The starting design is a nanobody (VHH) modelled against a largely helical surface of Tetratricopeptide TPR_4, from the Bacteroidota/Chlorobiota group.

Target sequence: MDRLEQLLQFYREDPDDAFTRFALAQEYWKRGEVAQALHFFEELVRDHPDYVGTYYHLARLYRELGRTEDAVRTYRQGIEVARRVGDVKSLAELQDALMALELGEA

Starting design: EVQLVESGGGLVQPGGSLTLSCAASGFTLSSYPMAWYRQAPGKKRELVAGVNRRGKTLYMDSVKGRFTISRDNAKNSVYLQMNSLRAEDTAVYYCAAIAPDVDESDYWGQGTLVTVSS

Backbone model:
């Protein structure tokens, strides 16, 4: 059974699990299913706003799509959440990513 | 260092029972969905049972009612209770932790052999 099929089994048994939605979003993205990936990431922001992992990856997806303003907004949202929940590692990663984007954006 | 170590495999007669264990070190097992897979000779590895971070379980149809997956967070371990074993359950059984990040591989144990034979 491949990884997508495995994740979908977990999803069917517990659709509201943020971990599974997050892993599905990334698996769809890896497979080129960008619309599905975007759907799951944006759904995570809506339904699980304190799931910090979403923001880094969603912002990267927005950058890949050329949606720079959405990426900046998403990084800033992630920074605010990471600070609020005390996730120091994610905070540093998001801050570095936002800085790199702002310095390198043409 | 992340490790998953399976144990409890062996030779058992049809209708018998075994309990497989999987101990995790180097990470907190309760932070991951956990699954048991098996691979029979000449076949692809297949999912057998899983348990997510919230404790919800899943089973493939071929093992429902016979196998039970469980997790003991205090022992950082996951188990597979196998009852009513059949010859077709003969396989190497693998424990796996499912990675959330696309850039990260799932963690796998080395496997434990279960042989169901008269």
């Amino acid at each position: 059974m491949d990884r997508l099929e495995q994740l979908l089994q977990f999803y069917r048994e517990d659709p509201d699990d943020a971990f599974t939605r997050f892993a599905l979003a990334q698996e769809y993205w890896k497979r080129g299913e960008v619309a599905q990936a975007l759907h799951f990431f944006e759904e995570l922001v809506r339904d699980h706003p304190d799931y910090v992992g979403t923001y880094y990856h969603l912002a990267r997806l927005y950058r890949e799509l050329g949606r720079t303003e959405d990426a900046v907004r998403t990084y800033r949202q992630g920074i605010e959440v990471a600070r609020r929940v005390g996730d120091v590692k994610s905070l540093a990663e998001l801050q570095d990513a936002l800085m790199a984007l702002e310095l390198g954006e043409a | 260092e992340v490790q998953l170590v399976e144990s409890g495999g062996g030779l058992v007669q049809p209708g018998g029972s075994l309990t497989l264990s999987c101990a995790a070190s180097g990470f907190t097992l309760s932070s991951y969905p956990m699954a048991w897979y098996r691979q029979a000779p000449g076949k692809k590895r297949e999912l057998v049972a899983g348990v997510n971070r919230r404790g919800k379980t899943l089973y493939m149809d071929s093992v429902k009612g016979r196998f039970t997956i469980s997790r003991d967070n205090a022992k950082n371990s996951v188990y597979l209770q196998m009852n009513s074993l059949r010859a077709e359950d003969t396989a190497v059984y693998y424990c796996a932790a499912i990675a959330p990040d696309v850039d990260e591989s799932d963690y796998w144990g080395q496997g434990t052999l279960v042989t169901v034979s008269s």

All structures and effects described here are computed predictions, assessed at the binding interface rather than measured. Residues are numbered sequentially along each chain, without an antibody numbering scheme.

Binder Pro33 in CDR1 lies against target Phe10 and Phe19. In CDR2, Asn52 and Arg54 form a hydrogen bond and a salt bridge, respectively, with Asp14 in an acidic target loop. In CDR3, Pro100 meets target Phe19 and Phe22, while Ala99 and Asp106 engage target Arg3. Framework residues contact the target near its N terminus. Each mutant is built on and compared with the baseline, the best design so far.

## Mutant 1: N52M

N52M is predicted to impair binding. Binder Asn52 touches target Phe10 and hydrogen-bonds to Asp14, a bond that a methionine side chain cannot donate. That loss may be responsible, but the mutant has no reliable pose from which to read new contacts.

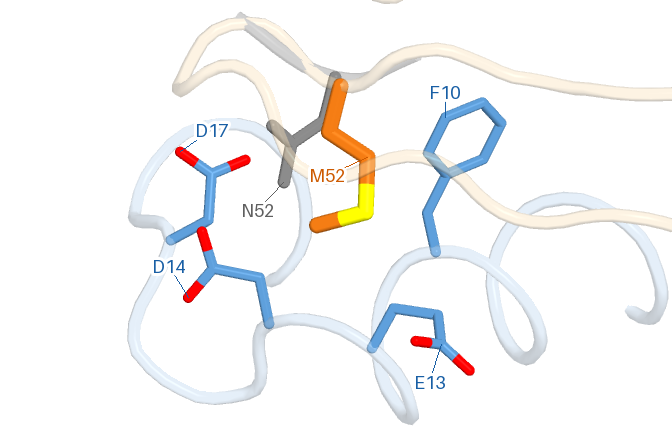
N52M overlaid on the earlier pose, with the old side chain gray, the new one orange and target Phe10, Glu13, Asp14 and Asp17 blue. Dashes in these pictures mark polar contacts in a single prediction; a bond that most other predictions lack is treated as absent in the text.

## Mutant 2: R53F

With R53F, predicted affinity decreases. Binder Arg53 rests against target Phe19, but the phenylalanine mutant cannot be placed with confidence. A rigid ring may fit this site less readily than a flexible, polar side chain.

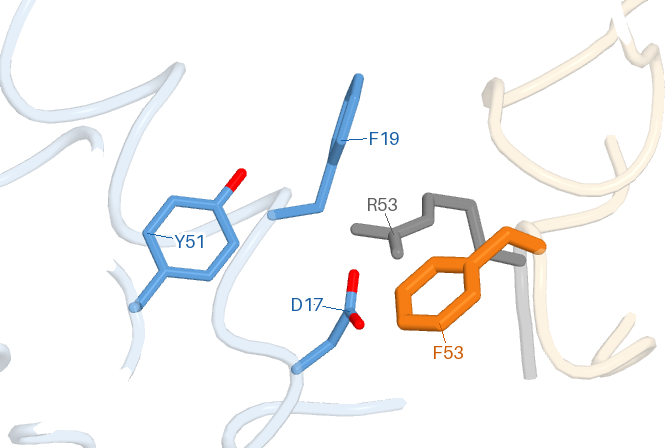
R53F overlaid on the earlier pose, near target Asp17, Phe19 and Tyr51.

## Mutant 3: P33I and R53T

Together, P33I and R53T are predicted to improve binding greatly, and both enter the baseline. Binder Ile33 keeps proline's contacts with target Phe10 and Phe19. Thr53 retains the Phe19 contact and adds a hydrogen bond to target Asp17, while binder Asn52 loses contact with Phe10. A branched hydrocarbon may fit the aromatic pair better, and a short hydroxyl side chain may suit the acidic loop, but their contributions cannot be separated.

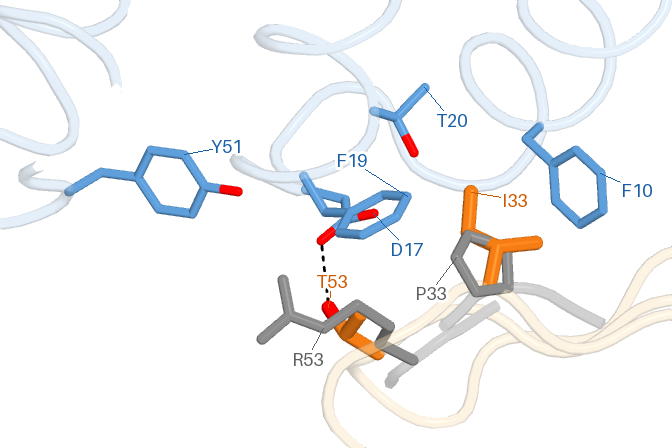
P33I and R53T with target Phe10, Asp17, Phe19, Thr20 and Tyr51.

## Mutant 4: G50I and R54Y

Combining G50I with R54Y sharply decreases predicted affinity. In the baseline, binder Gly50 grazes target Phe10, and Arg54 contacts target Asp14 and Asp17, forming a salt bridge with the former. No dependable pose emerges for the mutant. Crowding at position 50 and loss of charge at position 54 are both possible causes.

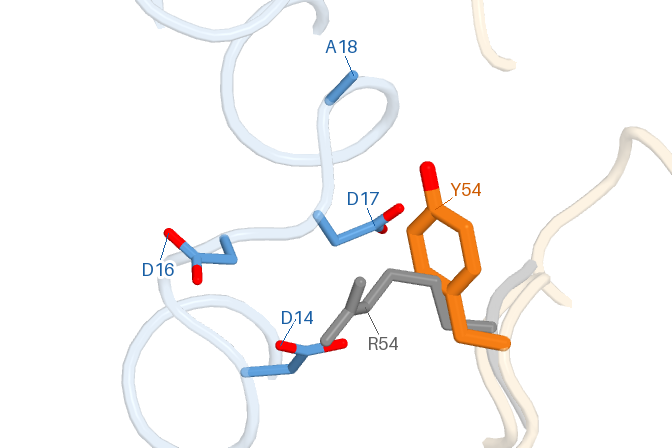
R54Y overlaid on the earlier pose, beside target Asp14, Asp16, Asp17 and Ala18.

## Mutant 5: I98M

I98M increases predicted affinity and joins P33I and R53T in the baseline. Binder Ile98 contacts target Phe10, whereas Met98 contacts Leu7, about one helical turn away. The longer, unbranched methionine may reach this hydrophobic part of the helix more comfortably.

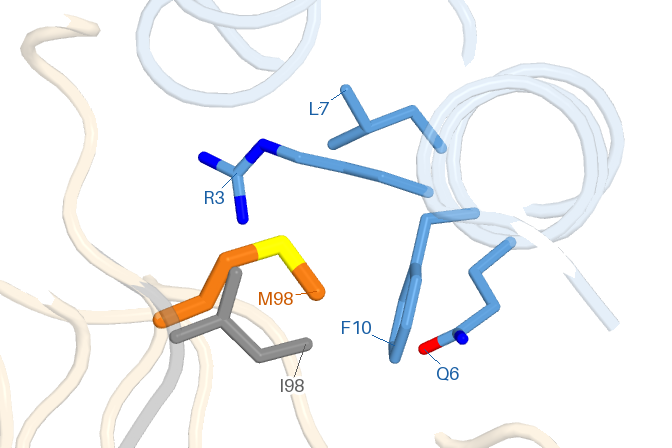
I98M beside target Arg3, Gln6, Leu7 and Phe10.

## Mutant 6: S31I and I33N

The pair S31I and I33N is predicted to impair binding severely. Binder position 31 only brushes target Phe19 with either side chain. Asn33 keeps the contacts with target Phe10 and Phe19 and adds a hydrogen bond to Thr20. Elsewhere, binder Asn52 gains contact with Phe10 and Tyr32 loses Phe19. Burying a polar amide against aromatic rings may cost more than the new bond returns, although S31I could also contribute.

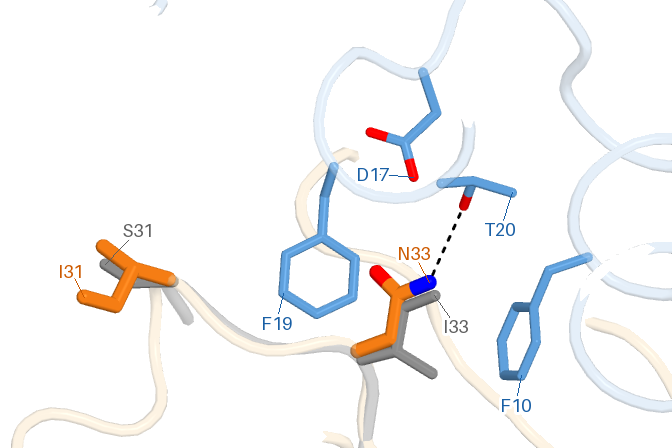
I33N and S31I with target Phe10, Asp17, Phe19 and Thr20.

## Mutant 7: Y32F and R54G

With Y32F and R54G, predicted affinity decreases greatly. Binder position 32 goes from packing against target Phe19 to merely skimming it. Arg54 contacts target Asp14, Asp16 and Asp17, whereas Gly54 scarcely reaches Asp17 and lacks the Asp14 salt bridge. Removing a positive charge from beside this acidic loop is a plausible cause, though this pair alone cannot establish it.

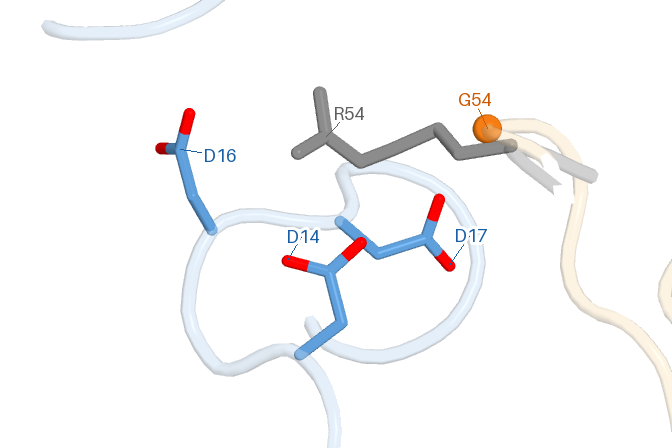
R54G beside target Asp14, Asp16 and Asp17.

## Mutant 8: M34N

M34N leaves predicted affinity essentially unchanged and is not retained. Neither methionine nor asparagine at this CDR1 position makes a persistent target contact, which probably explains the tolerance.

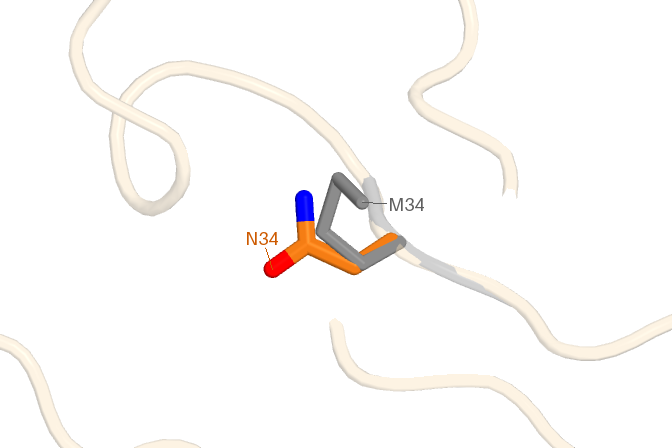
M34N, with no target residue close enough to be drawn.

## Mutant 9: Y32F

Y32F alone has little effect on predicted affinity, and the baseline keeps Tyr32. Both rings lie against target Phe19, so the hydroxyl appears dispensable. By inference, the large decrease in mutant 7 arises mainly from R54G.

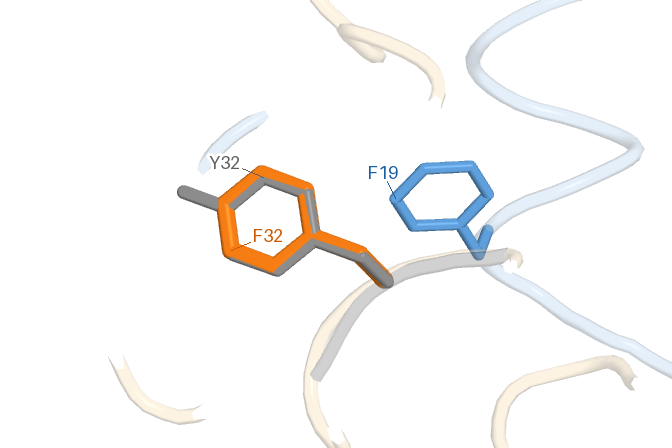
Y32F beside target Phe19.

## Mutant 10: Y32I

Y32I is predicted to impair binding. Ile32 still contacts target Phe19, which binder Met98 now also reaches. However, binder Pro100 loses contact with target Phe22, and Asp101 loses its hydrogen bond to target His57. An aromatic ring at position 32 may therefore help to position CDR3.

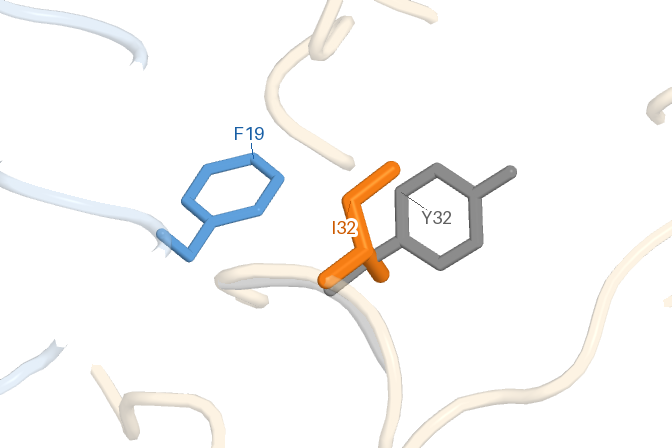
Y32I beside target Phe19.

## Mutant 11: P100A and V102Y

With P100A and V102Y, predicted affinity stays about the same, and neither is carried forward. Binder Ala100 keeps target Phe19 and Phe22, adding contact with Ala23 and a backbone hydrogen bond to Gln26. Tyr102 keeps target Lys30, reaches Trp29 and exchanges valine's packing against Gln26 for a backbone hydrogen bond. The added contacts bring no net gain, possibly because proline's rigidity is lost.

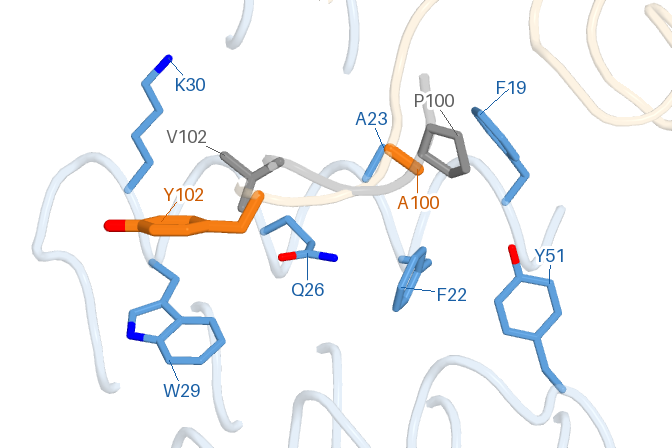
P100A and V102Y with target Phe19, Phe22, Ala23, Gln26, Trp29 and Lys30.

## Mutant 12: P100F

P100F causes a large decrease in predicted affinity. Phe100 retains target Phe19 and Phe22 and gains a backbone hydrogen bond to Gln26, while binder Ile33 and Met98 pick up target Thr20 and Phe19, respectively. However, binder Leu58 loses target Glu13, and Ala99 loses its backbone hydrogen bond to target Arg3. The bulky ring appears to shift the wider interface unfavorably.

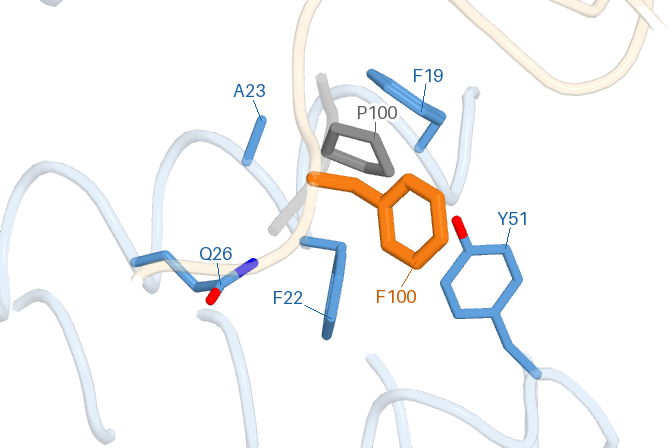
P100F among target Phe19, Phe22, Ala23, Gln26 and Tyr51.

## Mutant 13: D101R

D101R is predicted to be roughly neutral for binding, so the baseline stands. Binder Asp101 hydrogen-bonds to target His57, whereas Arg101 lies against Phe22 and His57 and forms a salt bridge with target Glu93. The two sets of interactions may be of similar value despite the charge reversal.

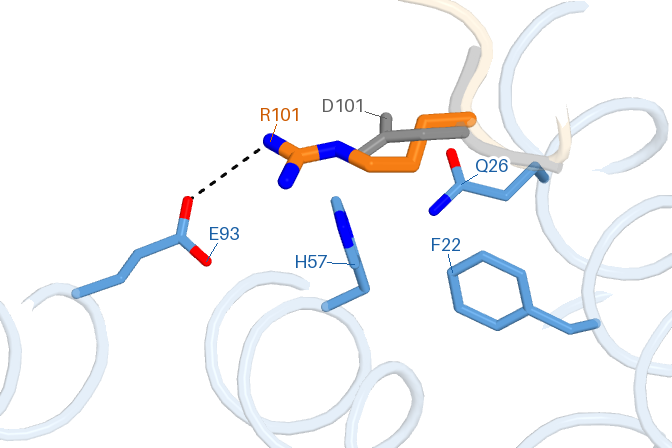
D101R with target Phe22, Gln26, His57 and Glu93.

## Mutant 14: P100Y and D101T

Introducing P100Y with D101T is predicted to impair binding strongly. Binder Tyr100 keeps target Phe19 and Phe22, while Thr101 replaces the hydrogen bond to target His57 with packing against His57 and Phe22. The resemblance to P100F suggests that a large ring fits poorly at position 100, although a cost from D101T is not excluded.

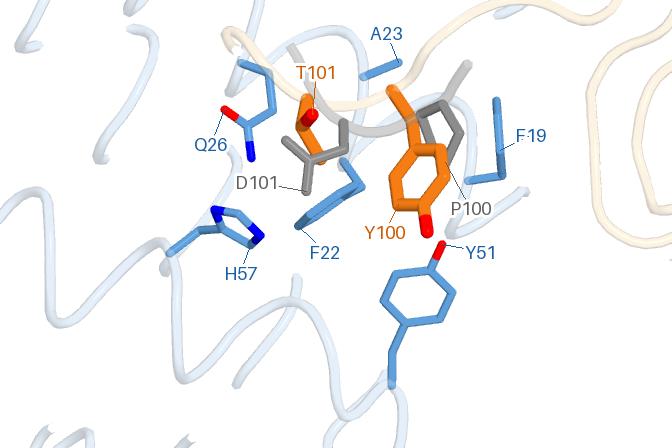
P100Y and D101T with target Phe19, Phe22, Gln26 and His57.

## Mutant 15: N52G

N52G decreases predicted affinity. Binder Asn52 hydrogen-bonds to target Asp14 and contacts Asp17, whereas Gly52 makes only a glancing contact with Phe10. A new salt bridge from binder Arg54 to target Asp16 does not appear to compensate. Taken with N52M, this suggests a preference for a compact hydrogen-bond donor.

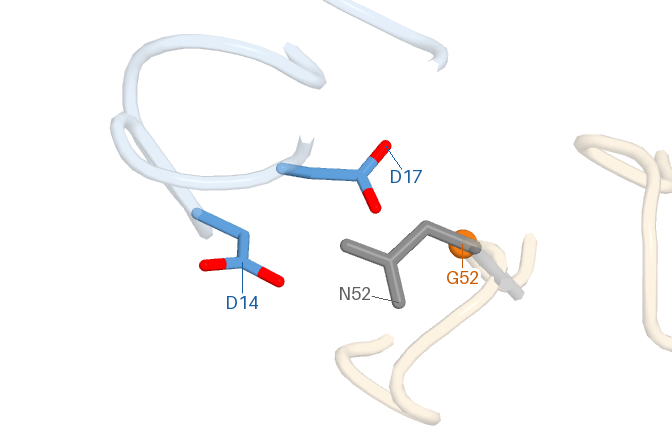
N52G beside target Asp14 and Asp17.

## Mutant 16: Y32V and P100I

When Y32V and P100I are combined, predicted affinity decreases steeply. Binder Val32 still meets target Phe19. Ile100 loses that contact but keeps Phe22 and gains a backbone hydrogen bond to target Gln26. As with Y32I, binder Met98 gains Phe19 and Asp101 loses its bond to target His57. Removing both the aromatic ring and the proline may unsettle CDR3.

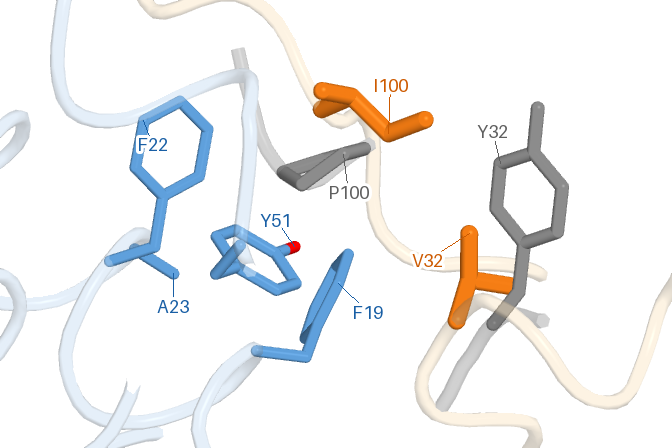
P100I and Y32V with target Phe19, Phe22, Ala23 and Tyr51.

## Mutant 17: A99S

A99S makes no appreciable difference to predicted affinity and is not adopted. Both residues hydrogen-bond to target Arg3 through the backbone, which may make the side chain less important. Binder Asp101 loses its bond to target His57, suggesting that this bond is not essential by itself.

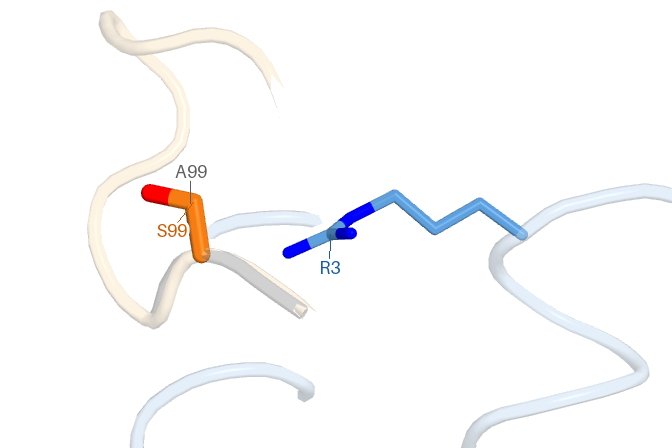
A99S beside target Arg3.

## Mutant 18: M98I and V102R

M98I with V102R leaves predicted affinity about level, and the baseline is kept. Binder Ile98 gives up methionine's packing against target Leu7 for marginal contacts with Arg3, Leu7, Phe10 and Phe19. Arg102 keeps target Gln26 and Lys30 and adds Trp29, but approaches the like-charged Arg60. Because mutant 5 favors methionine, V102R may be offsetting the reversion, though it is not tested alone.

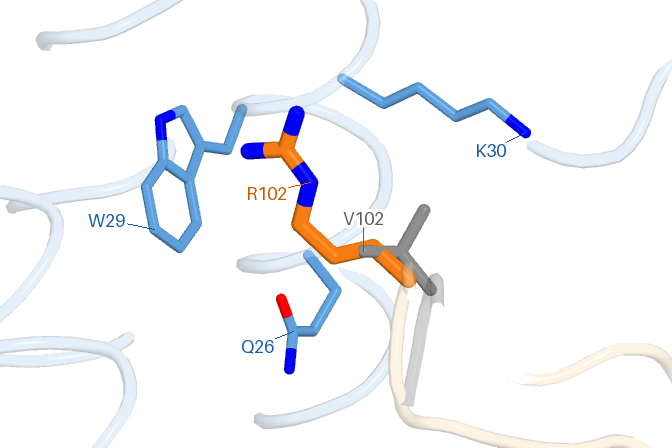
V102R with target Gln26, Trp29 and Lys30.

## Mutant 19: Y32F and G50R

With Y32F and G50R, predicted affinity is largely unaffected, and neither is retained. Binder Phe32 keeps target Phe19, and Arg50 packs against Phe10, which glycine hardly reaches, while forming a salt bridge with target Glu13. Binder Ser31 gains packing and a backbone hydrogen bond with target Tyr51, and Thr53 gains a backbone hydrogen bond to target Asp17. Meanwhile, binder Tyr37 loses its bond to target Gln6, and Leu58 loses target Gln9 and Phe10. These gains and losses may cancel.

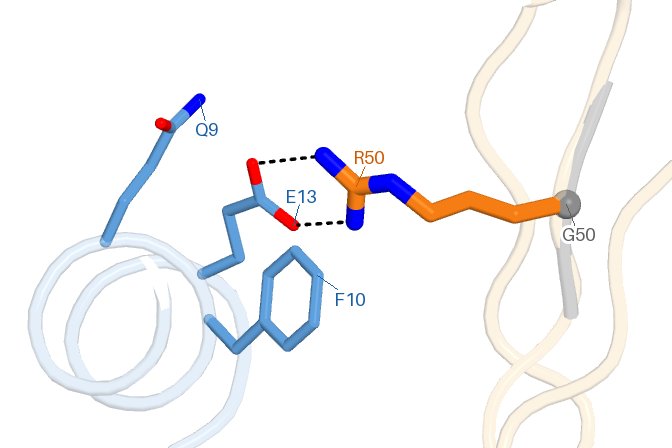
G50R with the old binder overlaid on the new pose, near target Gln9, Phe10 and Glu13.

## The final design and the target's preferences

The best design overall is mutant 5, which carries P33I, R53T and I98M. Its predicted affinity is much higher than that of the starting design, and its interface is modelled with moderate confidence.

Final design: EVQLVESGGGLVQPGGSLTLSCAASGFTLSSYIMAWYRQAPGKKRELVAGVNTRGKTLYMDSVKGRFTISRDNAKNSVYLQMNSLRAEDTAVYYCAAMAPDVDESDYWGQGTLVTVSS

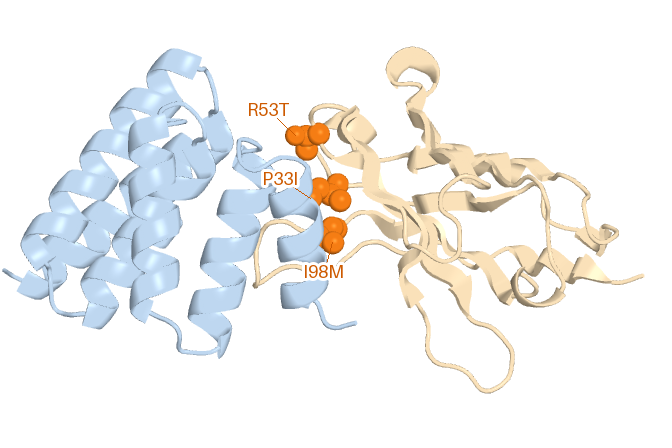
The whole final complex, with the target pale blue, the binder pale orange and the side chains changed by P33I, R53T and I98M as orange spheres.

On the target's hydrophobic surface, formed by Leu7, Phe10, Phe19 and Phe22, the predictions favor nonpolar side chains of the appropriate shape. In the binder, these are an aromatic ring at position 32, isoleucine at 33 (supported jointly with Thr53), a flexible methionine at 98 and a compact residue at 100. Proline serves at that position, and alanine is tolerated alongside V102Y.

At the target's acidic loop, from Asp14 to Asp17, the predictions favor short hydrogen-bond donors at binder positions 52 and 53 and a positive arginine at 54. Binder Asp103 and Asp106 supply further salt bridges to target Arg60 and Arg3, respectively, although neither is tested by mutation. Binder positions 34, 99 and 101 each tolerate a substitution, and 50 and 102 do so in certain pairs.

The predictions disfavor bulky rings at binder position 100, branched aliphatic residues at 32, methionine or glycine at 52 and phenylalanine at 53. Paired mutations also argue against a polar residue at 33 and against removing Arg54. Added contacts alone do not reliably increase predicted affinity, so the modelled preference is for side chains that match the local chemistry while preserving the surrounding interface.